Sequence variants of a minibinder against a putative bacterial 3-methyladenine DNA glycosylase

The target was a bacterial protein annotated as a putative 3-methyladenine DNA glycosylase, a class of enzyme that removes alkylated bases from DNA. The site was a surface of strands and loops with a largely hydrophobic centre and charged edges.

Target sequence: MAGIDPPSPRVPLSPAFFLRPVAEVARDLLGCVLVSTVGEIRTSGVIVETEAYGGAEDPASHAATRGGVTPRNRAMFGPAGRAYVYRSYGMHWCMNVVAGPAGTAAAVLLRGLDPLEGREGMLKRREGRRPLCSGPGRLTQAMEITDALYGHDLSLPPLAIRSGWAVDDALIGISGRVGVSVAGTWPYRFFVRGSPGVSPARGAAASRPARDQTRTRRERS

Starting binder, 67 residues: SEELRRREEAFEVAREFFRSVLRAARSGSSAAPDLAGYAIFMILLVALMYPEEGREVAREVEEELRR

The site included target Val46, Leu116, Trp165 and Val167, bordered by Arg42, Glu117, Arg119 and Arg193. Helix 1 of the binder ran past target Arg42 and Arg119, while helix 2 extended from Arg193 to Trp165. All structures and effects described here came from computational prediction, and none was confirmed by experiment. At each step, mutations were made in the parent sequence, meaning the best design so far, and the variant was compared with it.

In step 1, Leu35→Lys gave a poorer predicted binder. Leu35, in helix 2, had only grazed target Gly194, and the lysine variant could not be placed reliably on the target. So marginal a contact did not explain the loss. Leucine was retained.

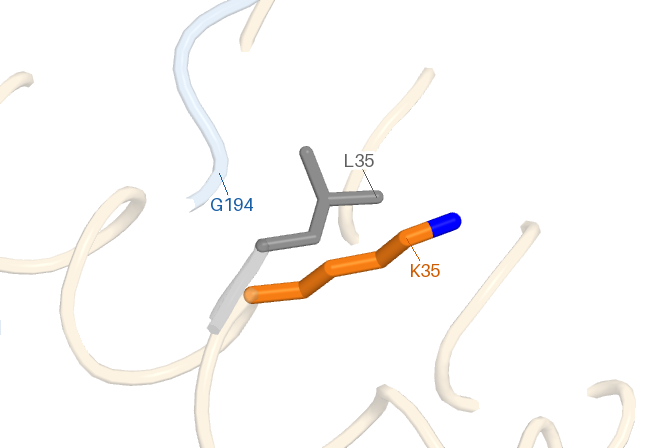
Leu35→Lys near target Gly194, with the variant overlaid on the parent pose (old side chain gray, new side chain orange, target residues blue). Only one of the repeated predictions is pictured each time, with dashes for its possible hydrogen bonds; a bond that most other predictions lack is treated as absent in the text.

Step 2, Ser20→Arg/Leu44→Gln, was predicted to improve binding. Ser20, in helix 1, had made no consistent contact, whereas arginine rested against target Pro196. In helix 2, glutamine preserved the packing of Leu44 against target Trp165 and added a hydrogen bond to it. Binder Tyr38 lost its hydrogen bond to target Ser195, and binder Phe41 gained contact with Ala166. Either the reach of arginine or the polar amide of glutamine could have helped, and both entered the parent sequence.

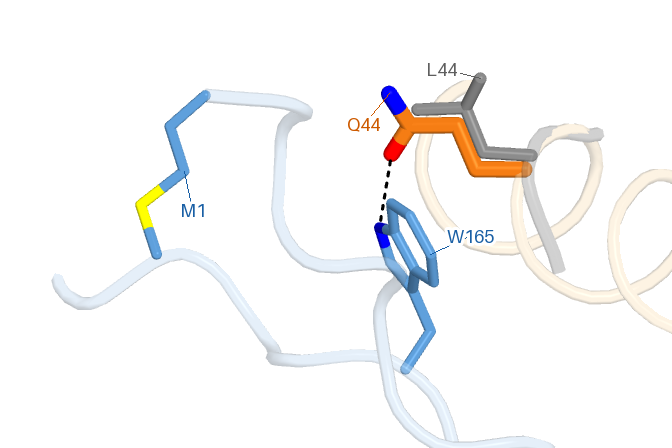
Leu44→Gln with target Met1 and Trp165.

The predicted effect of Phe41→Val in step 3 was strongly negative. From helix 2, Phe41 had lain against target Gly31, Val46, Trp165, Ala166 and Val167, and with valine no dependable pose emerged. Although hydrophobic, valine was probably too short to span this patch, and it was discarded.

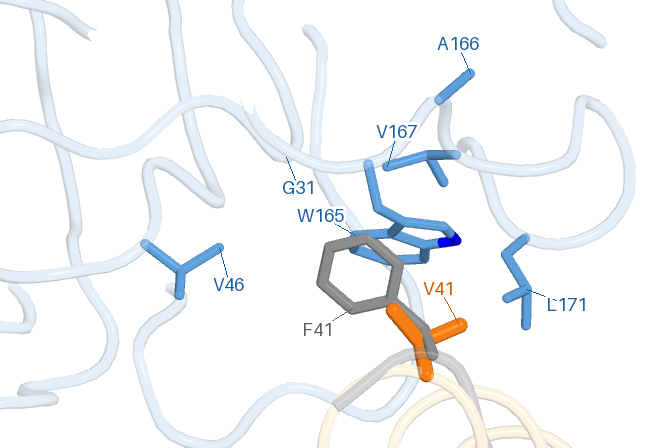
Phe41→Val among target Gly31, Val46, Trp165, Ala166, Val167 and Leu171.

Step 4 introduced Asp34→Gly/Leu45→Tyr, which was predicted to impair binding. Asp34 had formed a salt bridge with target Arg193, and Leu45 had contacted target Val33, Val46, Gly164 and Trp165. The placement of the variant was uncertain. Glycine removed a charge and may have loosened helix 2, while tyrosine added bulk, but this step could not separate their effects. Neither was kept.

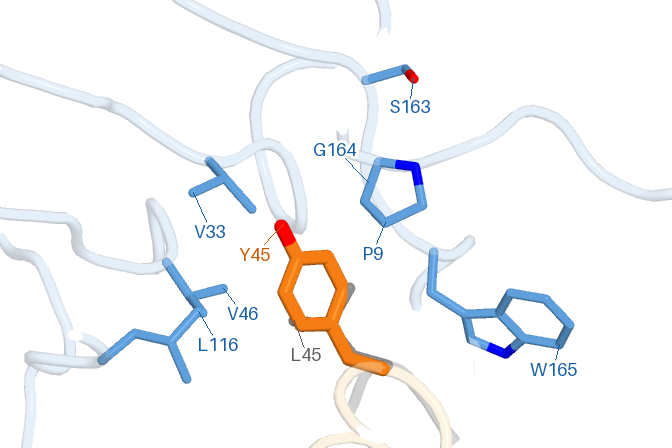
Leu45→Tyr overlaid on the parent pose, near target Val33, Val46, Leu116, Gly164 and Trp165.

In step 5, Arg6→Glu/Glu9→Ile left predicted binding about the same. Arg6, in helix 1, had paired with target Glu117 while lying close to the like-charged Arg42, and its replacement found no regular partner. Glu9 had formed a salt bridge with target Arg119 and hydrogen bonds to the backbone of Gly118 and Arg119, whereas isoleucine only brushed Leu116. The pose shifted, and binder Tyr38 regained its bond to target Ser195. These adjustments may have offset the lost polar contacts. The parent sequence was unchanged.

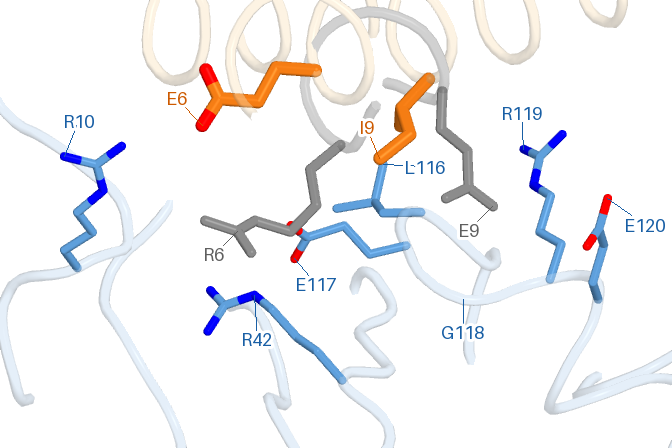
Arg6→Glu/Glu9→Ile with target Arg42, Leu116, Glu117, Gly118 and Arg119.

Arg6→Ser, in step 6, had an essentially neutral predicted effect. Serine replaced the salt bridge to target Glu117 with a hydrogen bond and no longer met Arg42, while binder Glu9 lost its bond to the Arg119 backbone. The attraction and repulsion experienced by Arg6 may have roughly cancelled, making it easy to replace. Serine was not adopted.

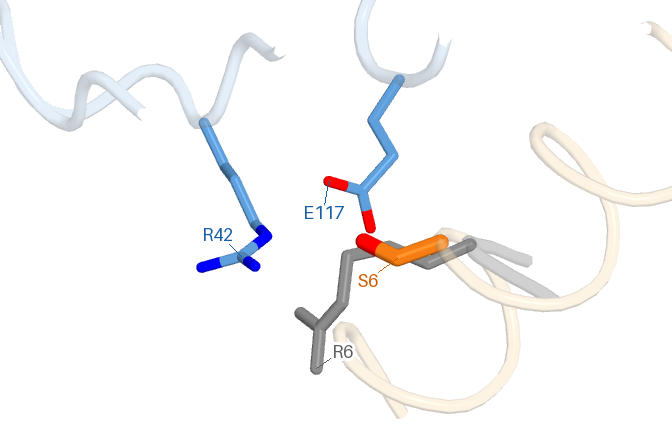
Arg6→Ser with target Arg42 and Glu117.

Step 7, Phe41→Arg, produced a much poorer predicted binder, for which no trustworthy pose was obtained. Arginine had the length that valine lacked, but its charged end presumably suited the nonpolar surface around target Val46 and Val167 badly. Phenylalanine stayed.

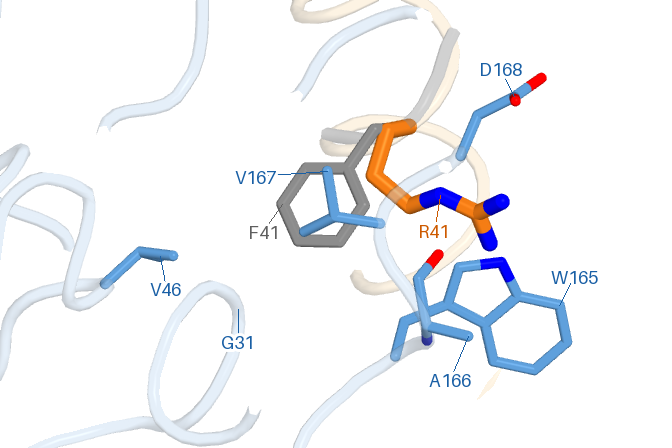
Phe41→Arg overlaid on the parent pose, with target Gly31, Val46, Trp165, Val167 and Asp168.

In step 8, Leu45→Tyr alone had a negative predicted effect. Tyrosine kept contact with target Val33 and reached Leu116, but gave up Val46, Gly164 and Trp165. Binder Glu9 and Phe41 also lost contacts, suggesting that the larger, more polar ring disturbed the seating of both helices. This mutation could therefore have contributed to the result of step 4, and it was set aside.

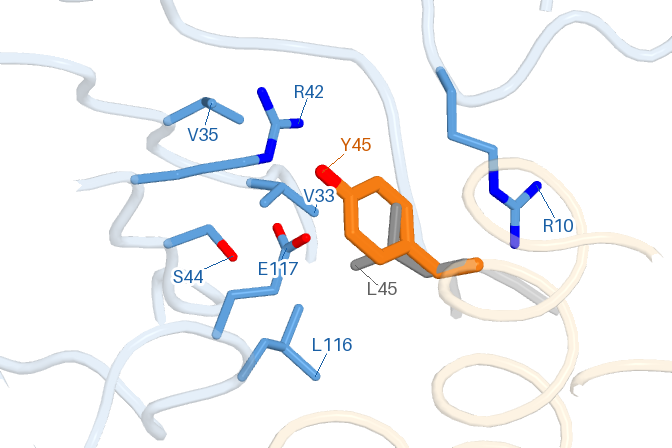
Leu45→Tyr with the parent binder overlaid on the new pose, near target Arg10, Val33, Val35 and Leu116.

Glu16→Asp/Phe41→Trp was predicted to impair binding in step 9. Aspartate maintained the salt bridge from helix 1 to target Arg119. Tryptophan covered much the same patch as phenylalanine, reached target Leu171 and hydrogen-bonded to the Ala166 backbone, but binder Gln44 lost its bond to target Trp165. The larger ring may have crowded its neighbours, although a cost from the shorter acid could not be excluded. The pair was dropped.

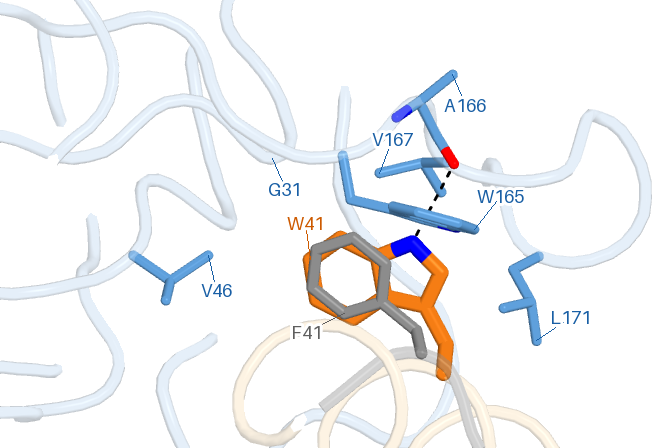
Phe41→Trp among target Gly31, Val46, Trp165, Ala166, Val167 and Leu171.

Step 10, Phe11→Ala, produced a much better predicted binder. Neither residue at this helix 1 position touched the target consistently, so the contacts offered no explanation. Alanine favors helices, and removing the ring may have eased packing within the binder. Ala11 was carried forward.

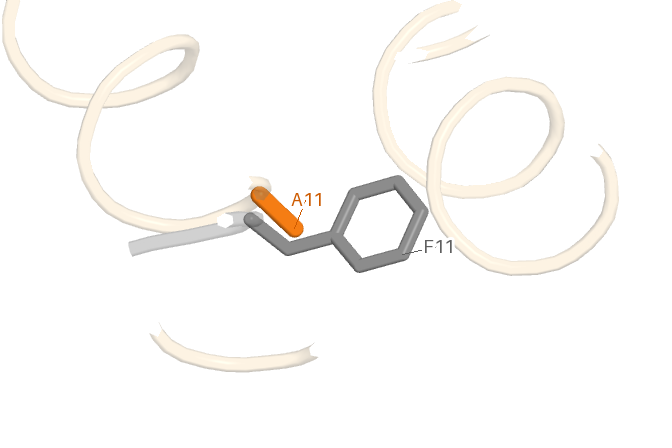
Phe11→Ala, with no target residue near enough to be drawn.

In step 11, Phe41→Arg was made in the new parent sequence, and the predicted effect was strongly negative. Of the target residues covered by phenylalanine, arginine contacted only Trp165. Binder Gln44 also lost its hydrogen bond to that residue, and Tyr38 its contact with target Gly194. Ala11 apparently did not relieve the need for hydrophobic packing here, and arginine was again rejected.

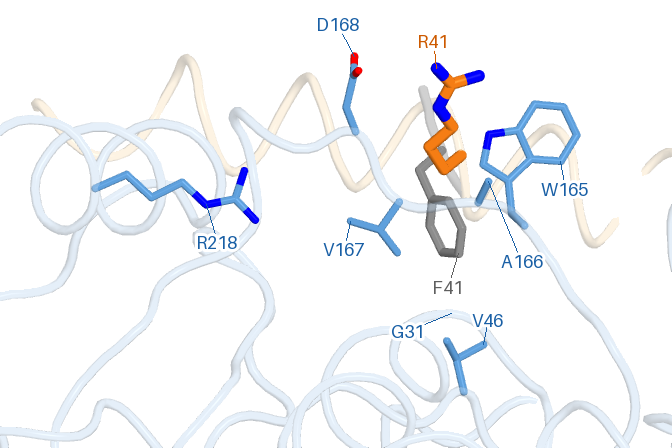
Phe41→Arg with target Val46, Trp165, Val167, Asp168 and Arg218.

Arg6→Tyr, in step 12, was predicted to improve binding. In this parent sequence, Arg6 lay against target Arg42 without its earlier salt bridge to Glu117. Tyrosine packed against both and hydrogen-bonded to the Arg42 backbone, and binder Glu3 gained a salt bridge with Arg42. Because the earlier serine and glutamate variants had removed the positive charge without benefit, the added contacts seemed a likelier explanation than relief of repulsion alone. Tyr6 joined the parent sequence.

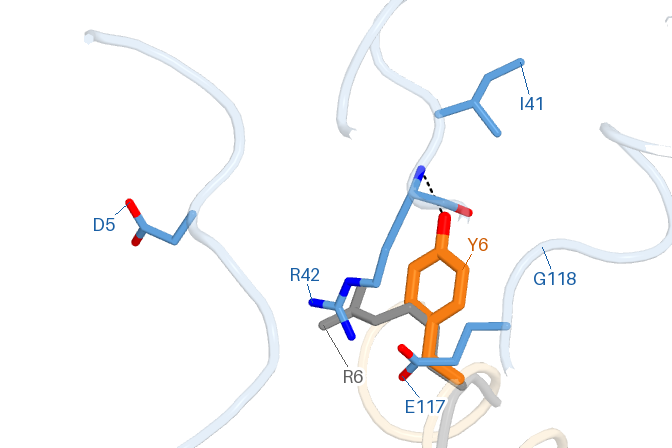
Arg6→Tyr with target Asp5, Ile41, Arg42, Glu117 and Gly118.

Step 13 combined Glu9→Arg/Asp34→Lys and gave a far poorer predicted binder. The two acids had paired with target Arg119 and Arg193, respectively, and the variant could not be positioned with confidence. Both reversals probably replaced attraction with repulsion, but their individual shares were unknown. Both acids were retained.

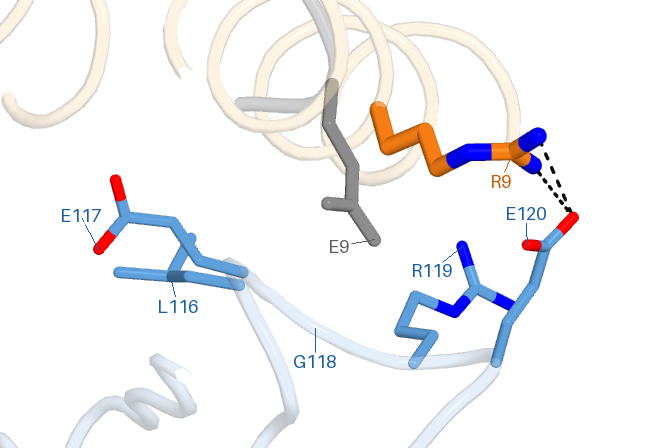
Glu9→Arg beside the target segment from Leu116 to Glu120.

In step 14, Glu9→Tyr was predicted to impair binding severely. The salt bridge to target Arg119 and the backbone hydrogen bonds disappeared, and the ring merely skimmed Leu116, Gly118 and Glu120. Isoleucine had been tolerated here in step 5, alongside Glu6 and in a shifted pose, so the bulk of tyrosine or the different background probably mattered as well as the lost bonds. Glu9 remained.

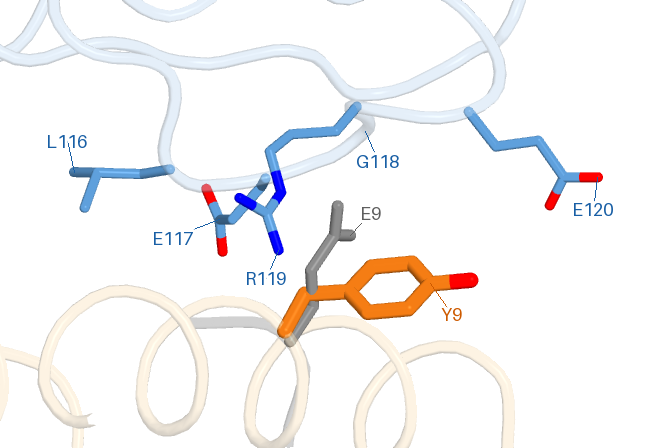
Glu9→Tyr with target Leu116, Glu117, Gly118, Arg119 and Glu120.

Glu16→Arg, in step 15, made little difference to predicted binding. The salt bridge with target Arg119 gave way to a close approach of like charges, and binder Val13 lost contact with Arg119. These changes did not account for the neutral result, although salt bridges exposed to water often contribute little. The mutation was not carried forward.

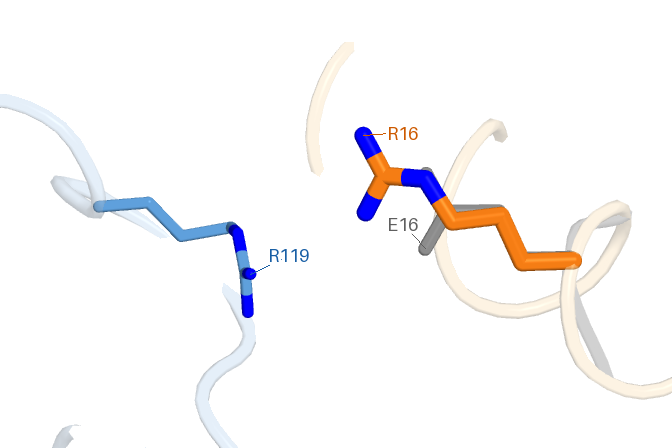
Glu16→Arg near target Arg119, with the parent binder overlaid on the new pose.

The best design overall was that of step 12, carrying Arg6→Tyr/Phe11→Ala/Ser20→Arg/Leu44→Gln. It was a much better predicted binder than the starting design, and its interface was modelled with confidence.

Best binder sequence: SEELRYREEAAEVAREFFRRVLRAARSGSSAAPDLAGYAIFMIQLVALMYPEEGREVAREVEEELRR

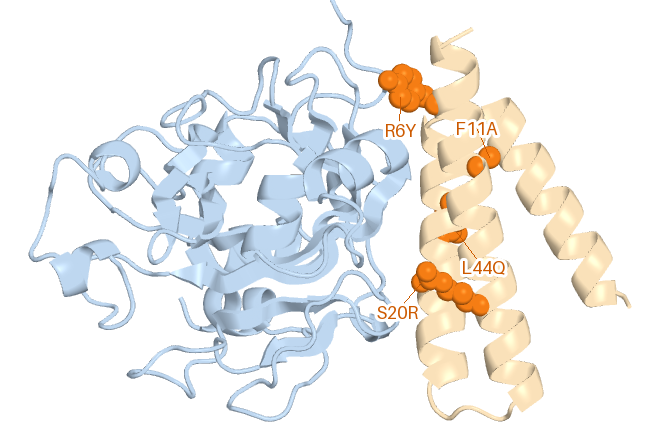
The whole final complex, with the target pale blue, the binder pale orange and side chains that differ from the start as orange spheres.

For this target, the predictions favored a closely fitted hydrophobic face on binder helix 2, with Phe41 over target Val46, Trp165 and Val167, and Leu45 beside Val33. Variants with a smaller or charged residue at position 41 fared far worse, and those with tyrosine at 45, or Trp41 together with Asp16, also lost ground. Binder Tyr38, which hydrogen-bonded to target Asp114, completed this face with Met42, Leu48 and Met49, although none of these was varied.

Around that centre, the predictions favored binder Tyr6 against target Arg42 and Glu117 and, as a pair, binder Arg20 and Gln44 against target Pro196 and Trp165. They supported keeping acids at binder positions 9 and 34, opposite target Arg119 and Arg193, and avoiding both their joint charge reversal and tyrosine at 9. Position 16 tolerated either charge. Residues with little or no target contact also mattered, with leucine preferred over lysine at binder position 35 and alanine strongly preferred over phenylalanine at position 11.